Designing a nanobody against an ArsR/SmtB family transcription factor

How does a binder grip a surface where acidic and basic side chains lie among aromatic rings, and where a helix ends in a loop with exposed backbone? Each polar group it covers gives up contact with water and generally needs a new partner in return. That is the problem posed by this site on an ArsR/SmtB family transcription factor from Salinispora arenicola. All the structures and outcomes here are computed predictions, and none has been measured in a laboratory.

The target sequence is: MVVHLFLLAGRYPGSPTCTARSKSAMVGHFANSRYDGGMATVDVLKTLASEPRLHILQWMKQPSRHFTQQDGIDMVATGVCVKQVADKLGMTQSTASQYLAMLLQADLLIAERIGKYTYYRRNEAAIARFVEAMNREL

The binder is a nanobody of 116 residues, which starts as: QVQLVESGGGLVRTGGSLRLSCAASGSLSSDYFMKWYRQAPGLQREWIATIYSSGTTHYASSVEGRFTGSRENEETVYLYLNNLEPEDTAVYYCEVVDGFDGDSYWGQGTQVTVSS

Numbering runs sequentially along each chain and follows no antibody convention. In the starting model, all three binding loops (CDR1, CDR2 and CDR3) touch the target, as does the framework. Each variant makes one substitution in the current lead, meaning the best design so far, and is compared with it.

Could V97G, in the binder's CDR3, strengthen binding? No, it is predicted to weaken it greatly. In the starting design, V97 rests against the target's W59, a typical pairing of a branched hydrocarbon with a broad aromatic ring. With glycine there, the binder has no reliable modelled position on the target. Glycine removes the nonpolar side chain and loosens the backbone, and either effect could be responsible. The valine stays.

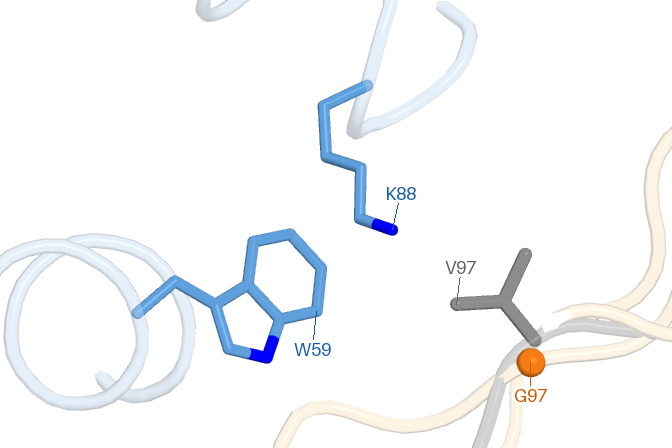
The V97G substitution is laid onto the earlier design's pose, with the old side chain in gray, the new residue in orange and the target's W59 and K88 in blue. Each close-up shows one of several predicted models, with close polar atoms joined by dashes; a bond that most other predictions lack is treated as absent in the text.

Should we worry that G102A, further along CDR3, might wreck binding? Yes, predicted binding is far worse. The backbone of G102 forms a hydrogen bond with the target's K88, whereas the alanine variant cannot be placed with confidence. Alanine adds only a methyl group, which may crowd a neighbor or alter the shape of the loop, but there are no dependable new contacts to settle the matter. The starting design remains the current lead.

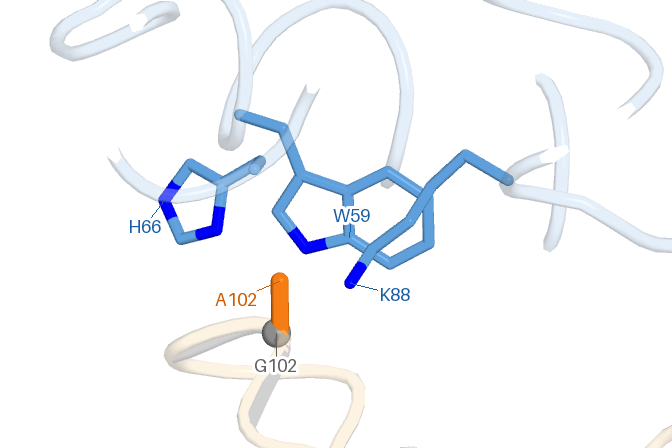
G102A is overlaid on the earlier design's pose beside the target's W59, H66 and K88.

Does D103E, also in CDR3, undermine what the current lead does well? No, it keeps pace in predicted binding. D103 forms a salt bridge with the target's R65, and glutamate makes the same pairing. Both acids carry a negative charge, and the long, flexible arginine can presumably adjust to the extra methylene. With no gain to show, the substitution is not carried forward.

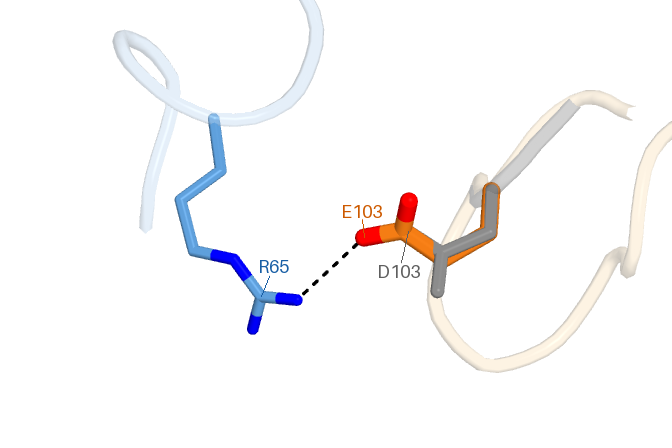
D103E appears with the target's R65, with the old binder laid onto the new pose.

Does Y52N, in CDR2, help or hurt? It hurts predicted binding. Y52 lies against the target's E51 and P52 and hydrogen bonds to the backbone of its L89. Asparagine only grazes the target's M91, and the binder's nearby S54 loses its backbone hydrogen bond to E51. The likely lesson is that tyrosine supplies both a flat packing surface and a polar group on a long reach, and a short amide cannot stand in for that combination. Y52 is retained.

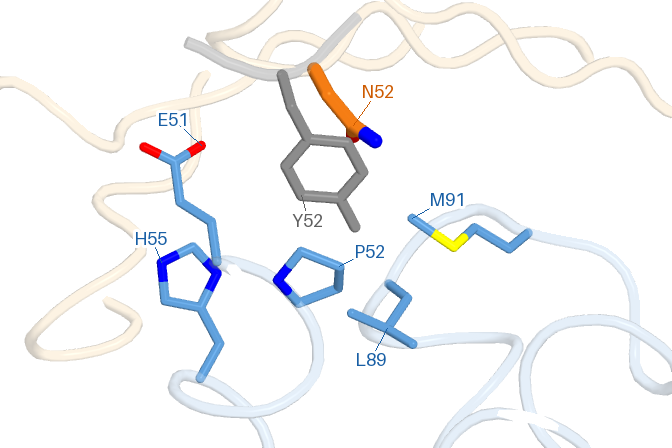
Y52N is shown among the target's E51, P52, H55, L89 and M91.

Which binds more tightly, the G102P variant or the current lead? Neither, as the predictions look about equivalent. Proline gives up the glycine's backbone hydrogen bond to the target's K88 and settles against the target's R65 and H66. Elsewhere, the binder's S54 and D101 lose their backbone hydrogen bonds to E51 and H66 respectively, and its D103 loses the salt bridge with R65.

The new packing, or a stiffer CDR3, may offset those losses. Since proline is larger than alanine, lack of room alone cannot explain the G102A result, and loop shape seems the better guess. The current lead keeps its glycine.

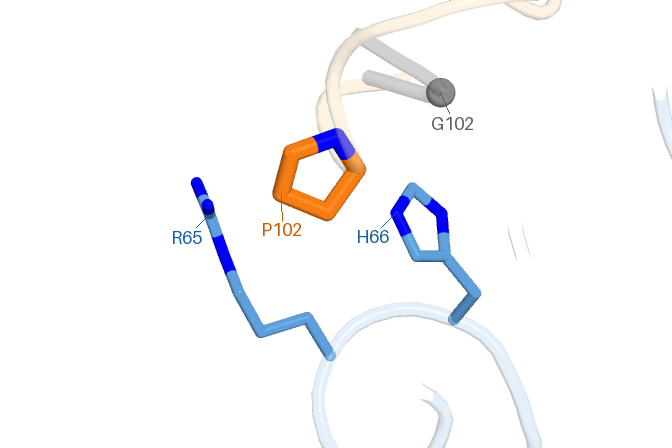
G102P is seen with the target's R65 and H66, with the old binder superimposed on the new pose.

Could T50L, in CDR2, tighten the binder's hold? No, modelled binding falls sharply. T50 sits against the target's G90, in the loop just past a helix, and hydrogen bonds to its backbone. The leucine variant yields no trustworthy binding arrangement. A target glycine lets a partner come right up to the main chain, which probably suits a small hydroxyl side chain. Leucine is bulkier and its side chain cannot make that bond, and the variant is set aside.

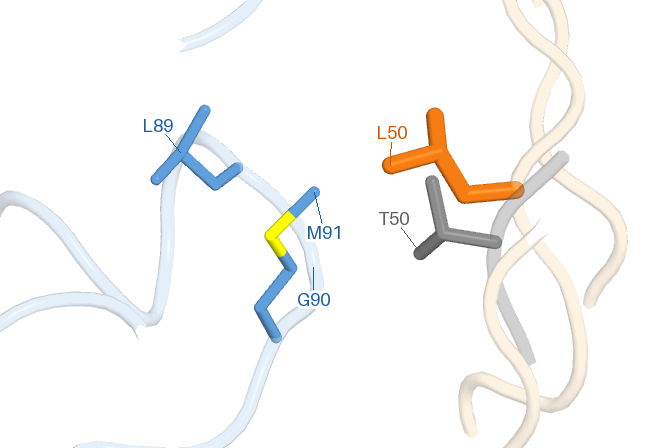
T50L is shown next to the target's L89, G90 and M91.

Is there reason to fear that G99N, in CDR3, spoils binding? Yes, binding is predicted to worsen. G99 uses its backbone to hydrogen bond with the target's W59, and with asparagine in its place the binder's position becomes uncertain. That bond may depend on a close approach or a backbone bend that glycine allows more easily, though this is only an inference. G99 stays.

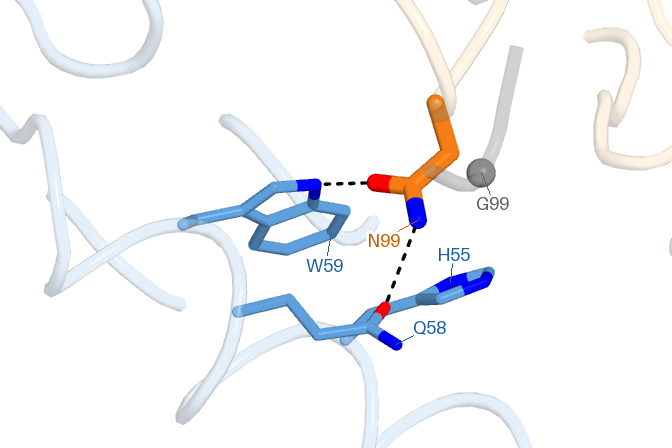
G99N is drawn with the target's H55, Q58 and W59.

Does D103N erode the current lead's hold on the target? No, computed binding stays about level. Turning this CDR3 acid into a neutral amide reduces the salt bridge with the target's R65 to a glancing touch, and the binder's D101 loses its backbone hydrogen bond to the target's H66. The salt bridge therefore seems to contribute little overall, as often happens when charged groups are nearly as well served by water. The current lead is unchanged.

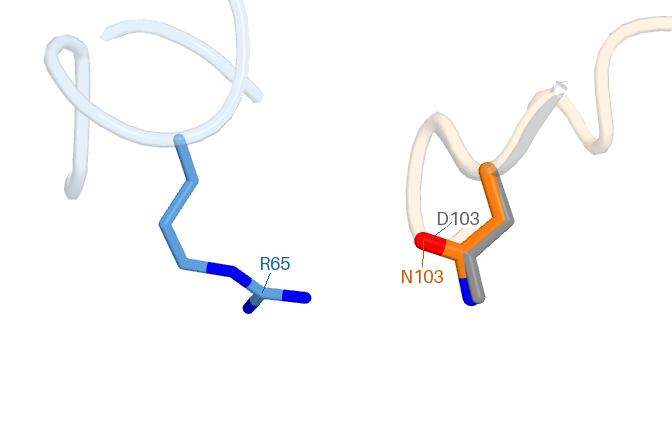
D103N is shown near the target's R65, with the old binder placed onto the new pose.

Is D31T, in CDR1, a help or a hindrance? It is a help, improving predicted binding. D31 touches the target's H55 and hydrogen bonds to it, but it also holds a negative charge close to the target's negative E51. Threonine is neutral and only brushes these two residues. Relief from repulsion plausibly outweighs the lost contacts, so it pays to check the charges surrounding an attractive hydrogen bond. The D31T variant becomes the current lead.

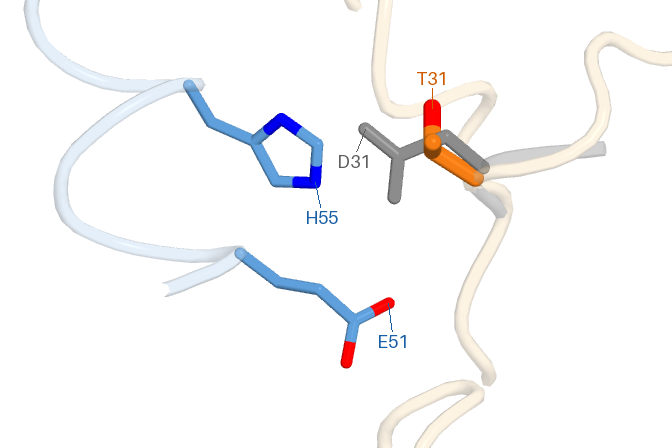
D31T appears with the target's E51 and H55, with the old binder laid onto the new pose.

Set the H58Y variant beside the current lead: which holds the target more tightly? The H58Y variant does, according to the prediction. In the D31T design, this CDR2 histidine leans on the target's M91. Tyrosine keeps that contact, also lies against the target's T95 and Y99, and forms a hydrogen bond with Y99. Its longer, hydroxyl-tipped side chain appears to cover this partly nonpolar, partly polar patch more fully. H58Y joins D31T in the current lead.

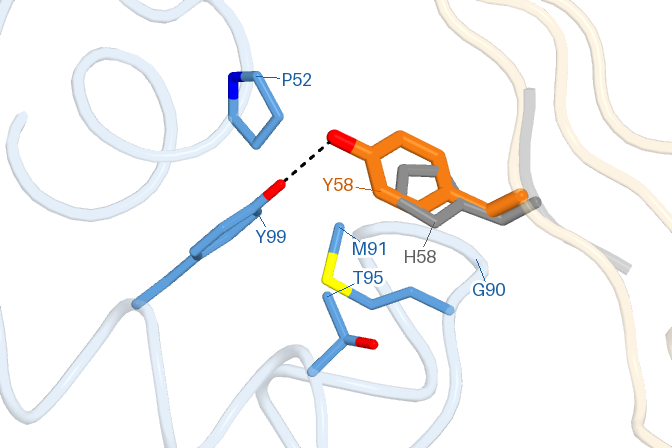
H58Y is shown among the target's P52, G90, M91, T95 and Y99.

Could S54D, in CDR2, boost affinity? No, affinity is expected to stay about the same. In the current lead, S54 hydrogen bonds to the target's E51 through both backbone and side chain. Aspartate loses those bonds and brings its own negative charge near E51. Chemistry would suggest a penalty, especially after D31T, and the contacts do not explain why none appears. The serine is kept.

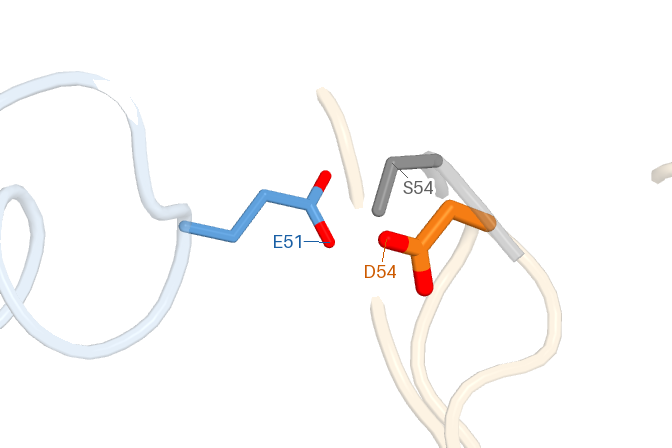
S54D is drawn beside the target's E51.

Should we be concerned that S104N, in CDR3, might damage binding? No, it seems to leave predicted binding alone. S104 makes only faint contact with the target's K88, and asparagine finds no consistent partner on the target. Exchanging small polar residues at the fringe of the interface probably changes little that matters. The substitution is not adopted.

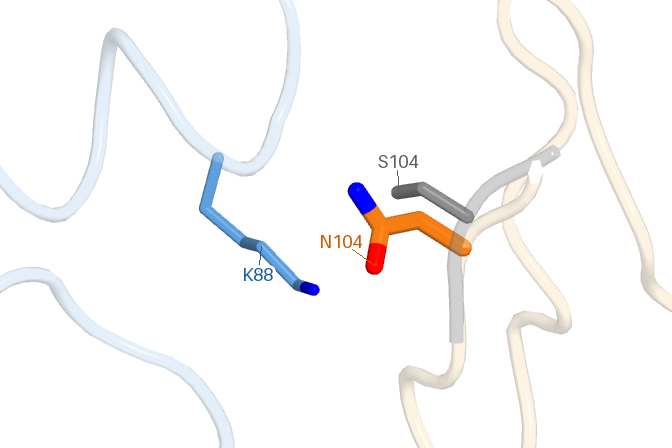
S104N is shown with the target's K88.

Does K35A, in CDR1, undercut the strengths of the current lead? Yes, and the predicted loss is large. K35 hydrogen bonds to the backbone of the target's D87 and K88 and lies against its G90. With alanine, no convincing bound arrangement emerges. D87 and K88 sit at the end of a helix, where backbone carbonyls often lack partners and welcome a positive group. Lysine probably caps that helix end, which a methyl group cannot do. K35 remains.

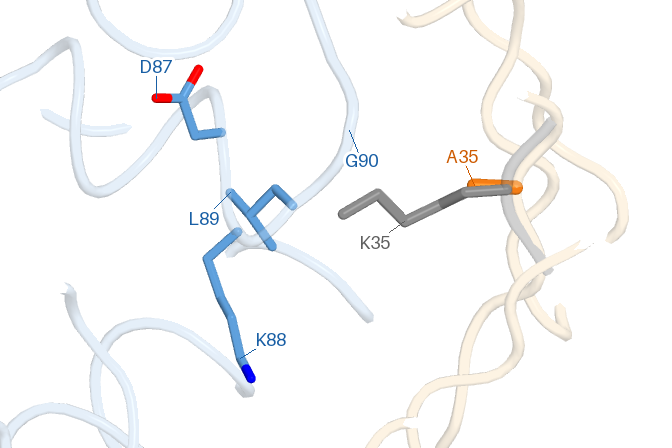
K35A is laid onto the earlier design's pose alongside the target's D87, K88, L89 and G90.

Does S53N, in CDR2, help or hurt? Neither, as modelled binding is about the same. S53 hydrogen bonds to the target's E51 through its backbone and its hydroxyl, while asparagine keeps only the backbone bond. This suggests that the hydroxyl is dispensable while the loop still presents its main chain to E51. The current lead keeps S53.

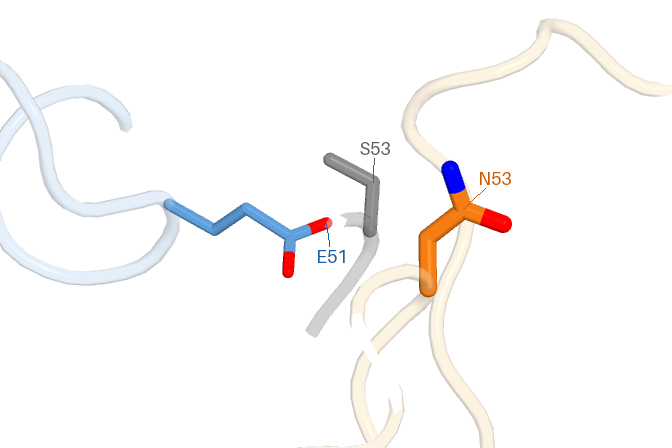
S53N is seen next to the target's E51.

Between the D103P variant and the current lead, which is the tighter binder? The prediction favors D103P. The salt bridge from D103 to the target's R65 disappears, and proline makes no lasting target contact of its own. The binder shifts on the target, however, and other CDR3 residues gain contacts: V97 meets the target's K88, the backbone of D98 hydrogen bonds to the target's W59, and F100 rests against the target's Q58. Meanwhile, the binder's D101 and G102 lose their backbone hydrogen bonds to H66 and K88 respectively.

Removing the charge is unlikely to be the whole explanation, because D103N, tried on the starting design, does that without a gain. Proline restricts the backbone and may favor a loop shape that fits the target better. The substitution is carried forward.

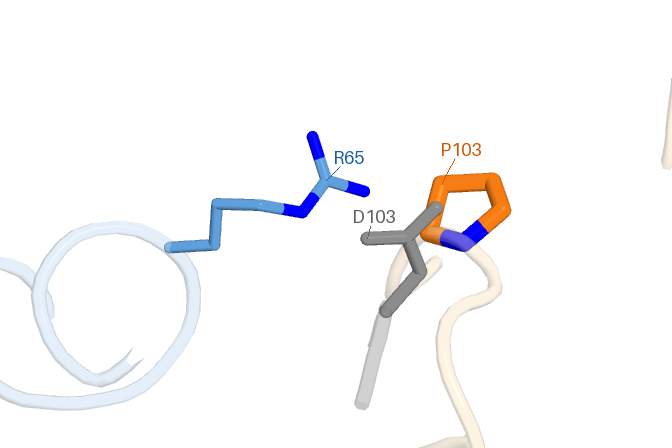
D103P is shown with the target's R65.

The best design overall combines D31T, H58Y and D103P. Its predicted binding is far better than that of the starting design, and its interface is modelled with confidence.

Its sequence is: QVQLVESGGGLVRTGGSLRLSCAASGSLSSTYFMKWYRQAPGLQREWIATIYSSGTTYYASSVEGRFTGSRENEETVYLYLNNLEPEDTAVYYCEVVDGFDGPSYWGQGTQVTVSS

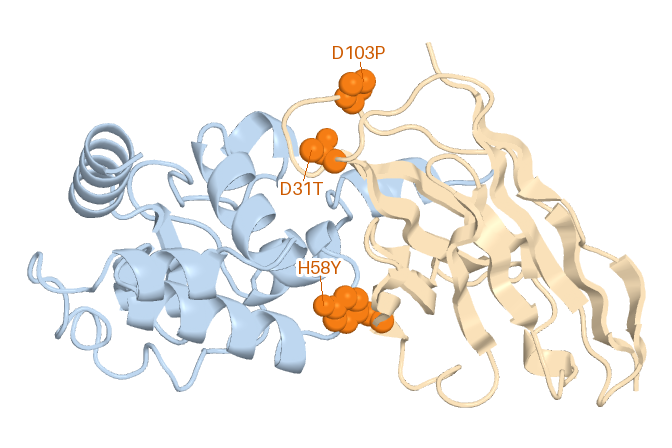
The whole final complex shows the target in pale blue and the binder in pale orange, with the side chains that differ from the start as orange spheres.

What, then, does this target want from a binder? The predictions favor well-placed polar partners for the target's backbone from D87 to G90. The binder supplies a long, positive lysine at 35, a small threonine at 50 and a tyrosine at 52, whose ring also covers the target's E51, P52 and H55. Aromatic side chains line the neighboring surface, with the binder's Y58 on the target's M91, T95 and Y99. In the final model, the binder's F33 meets H55, W59 and L89, its W47 meets G90 and M91, and its Y37 and W106 meet L8, although no variant tests those positions.

Near the target's E51, the predictions prefer neutral threonine to aspartate at binder position 31, while the serines at 53 and 54 tolerate the replacements tried, including an acid at 54. In CDR3 they favor valine at 97, glycine at 99 and proline at 103, in a loop that offers its backbone to the target's H55 and W59 and pairs the binder's D101 with the target's R65 and H66. Position 102 accepts glycine or proline, though proline there is tested only in the starting design.

The substitutions to avoid, by these predictions, are those that strip back the binder's K35, Y52 or V97, along with leucine at 50, asparagine at 99 and alanine at 102.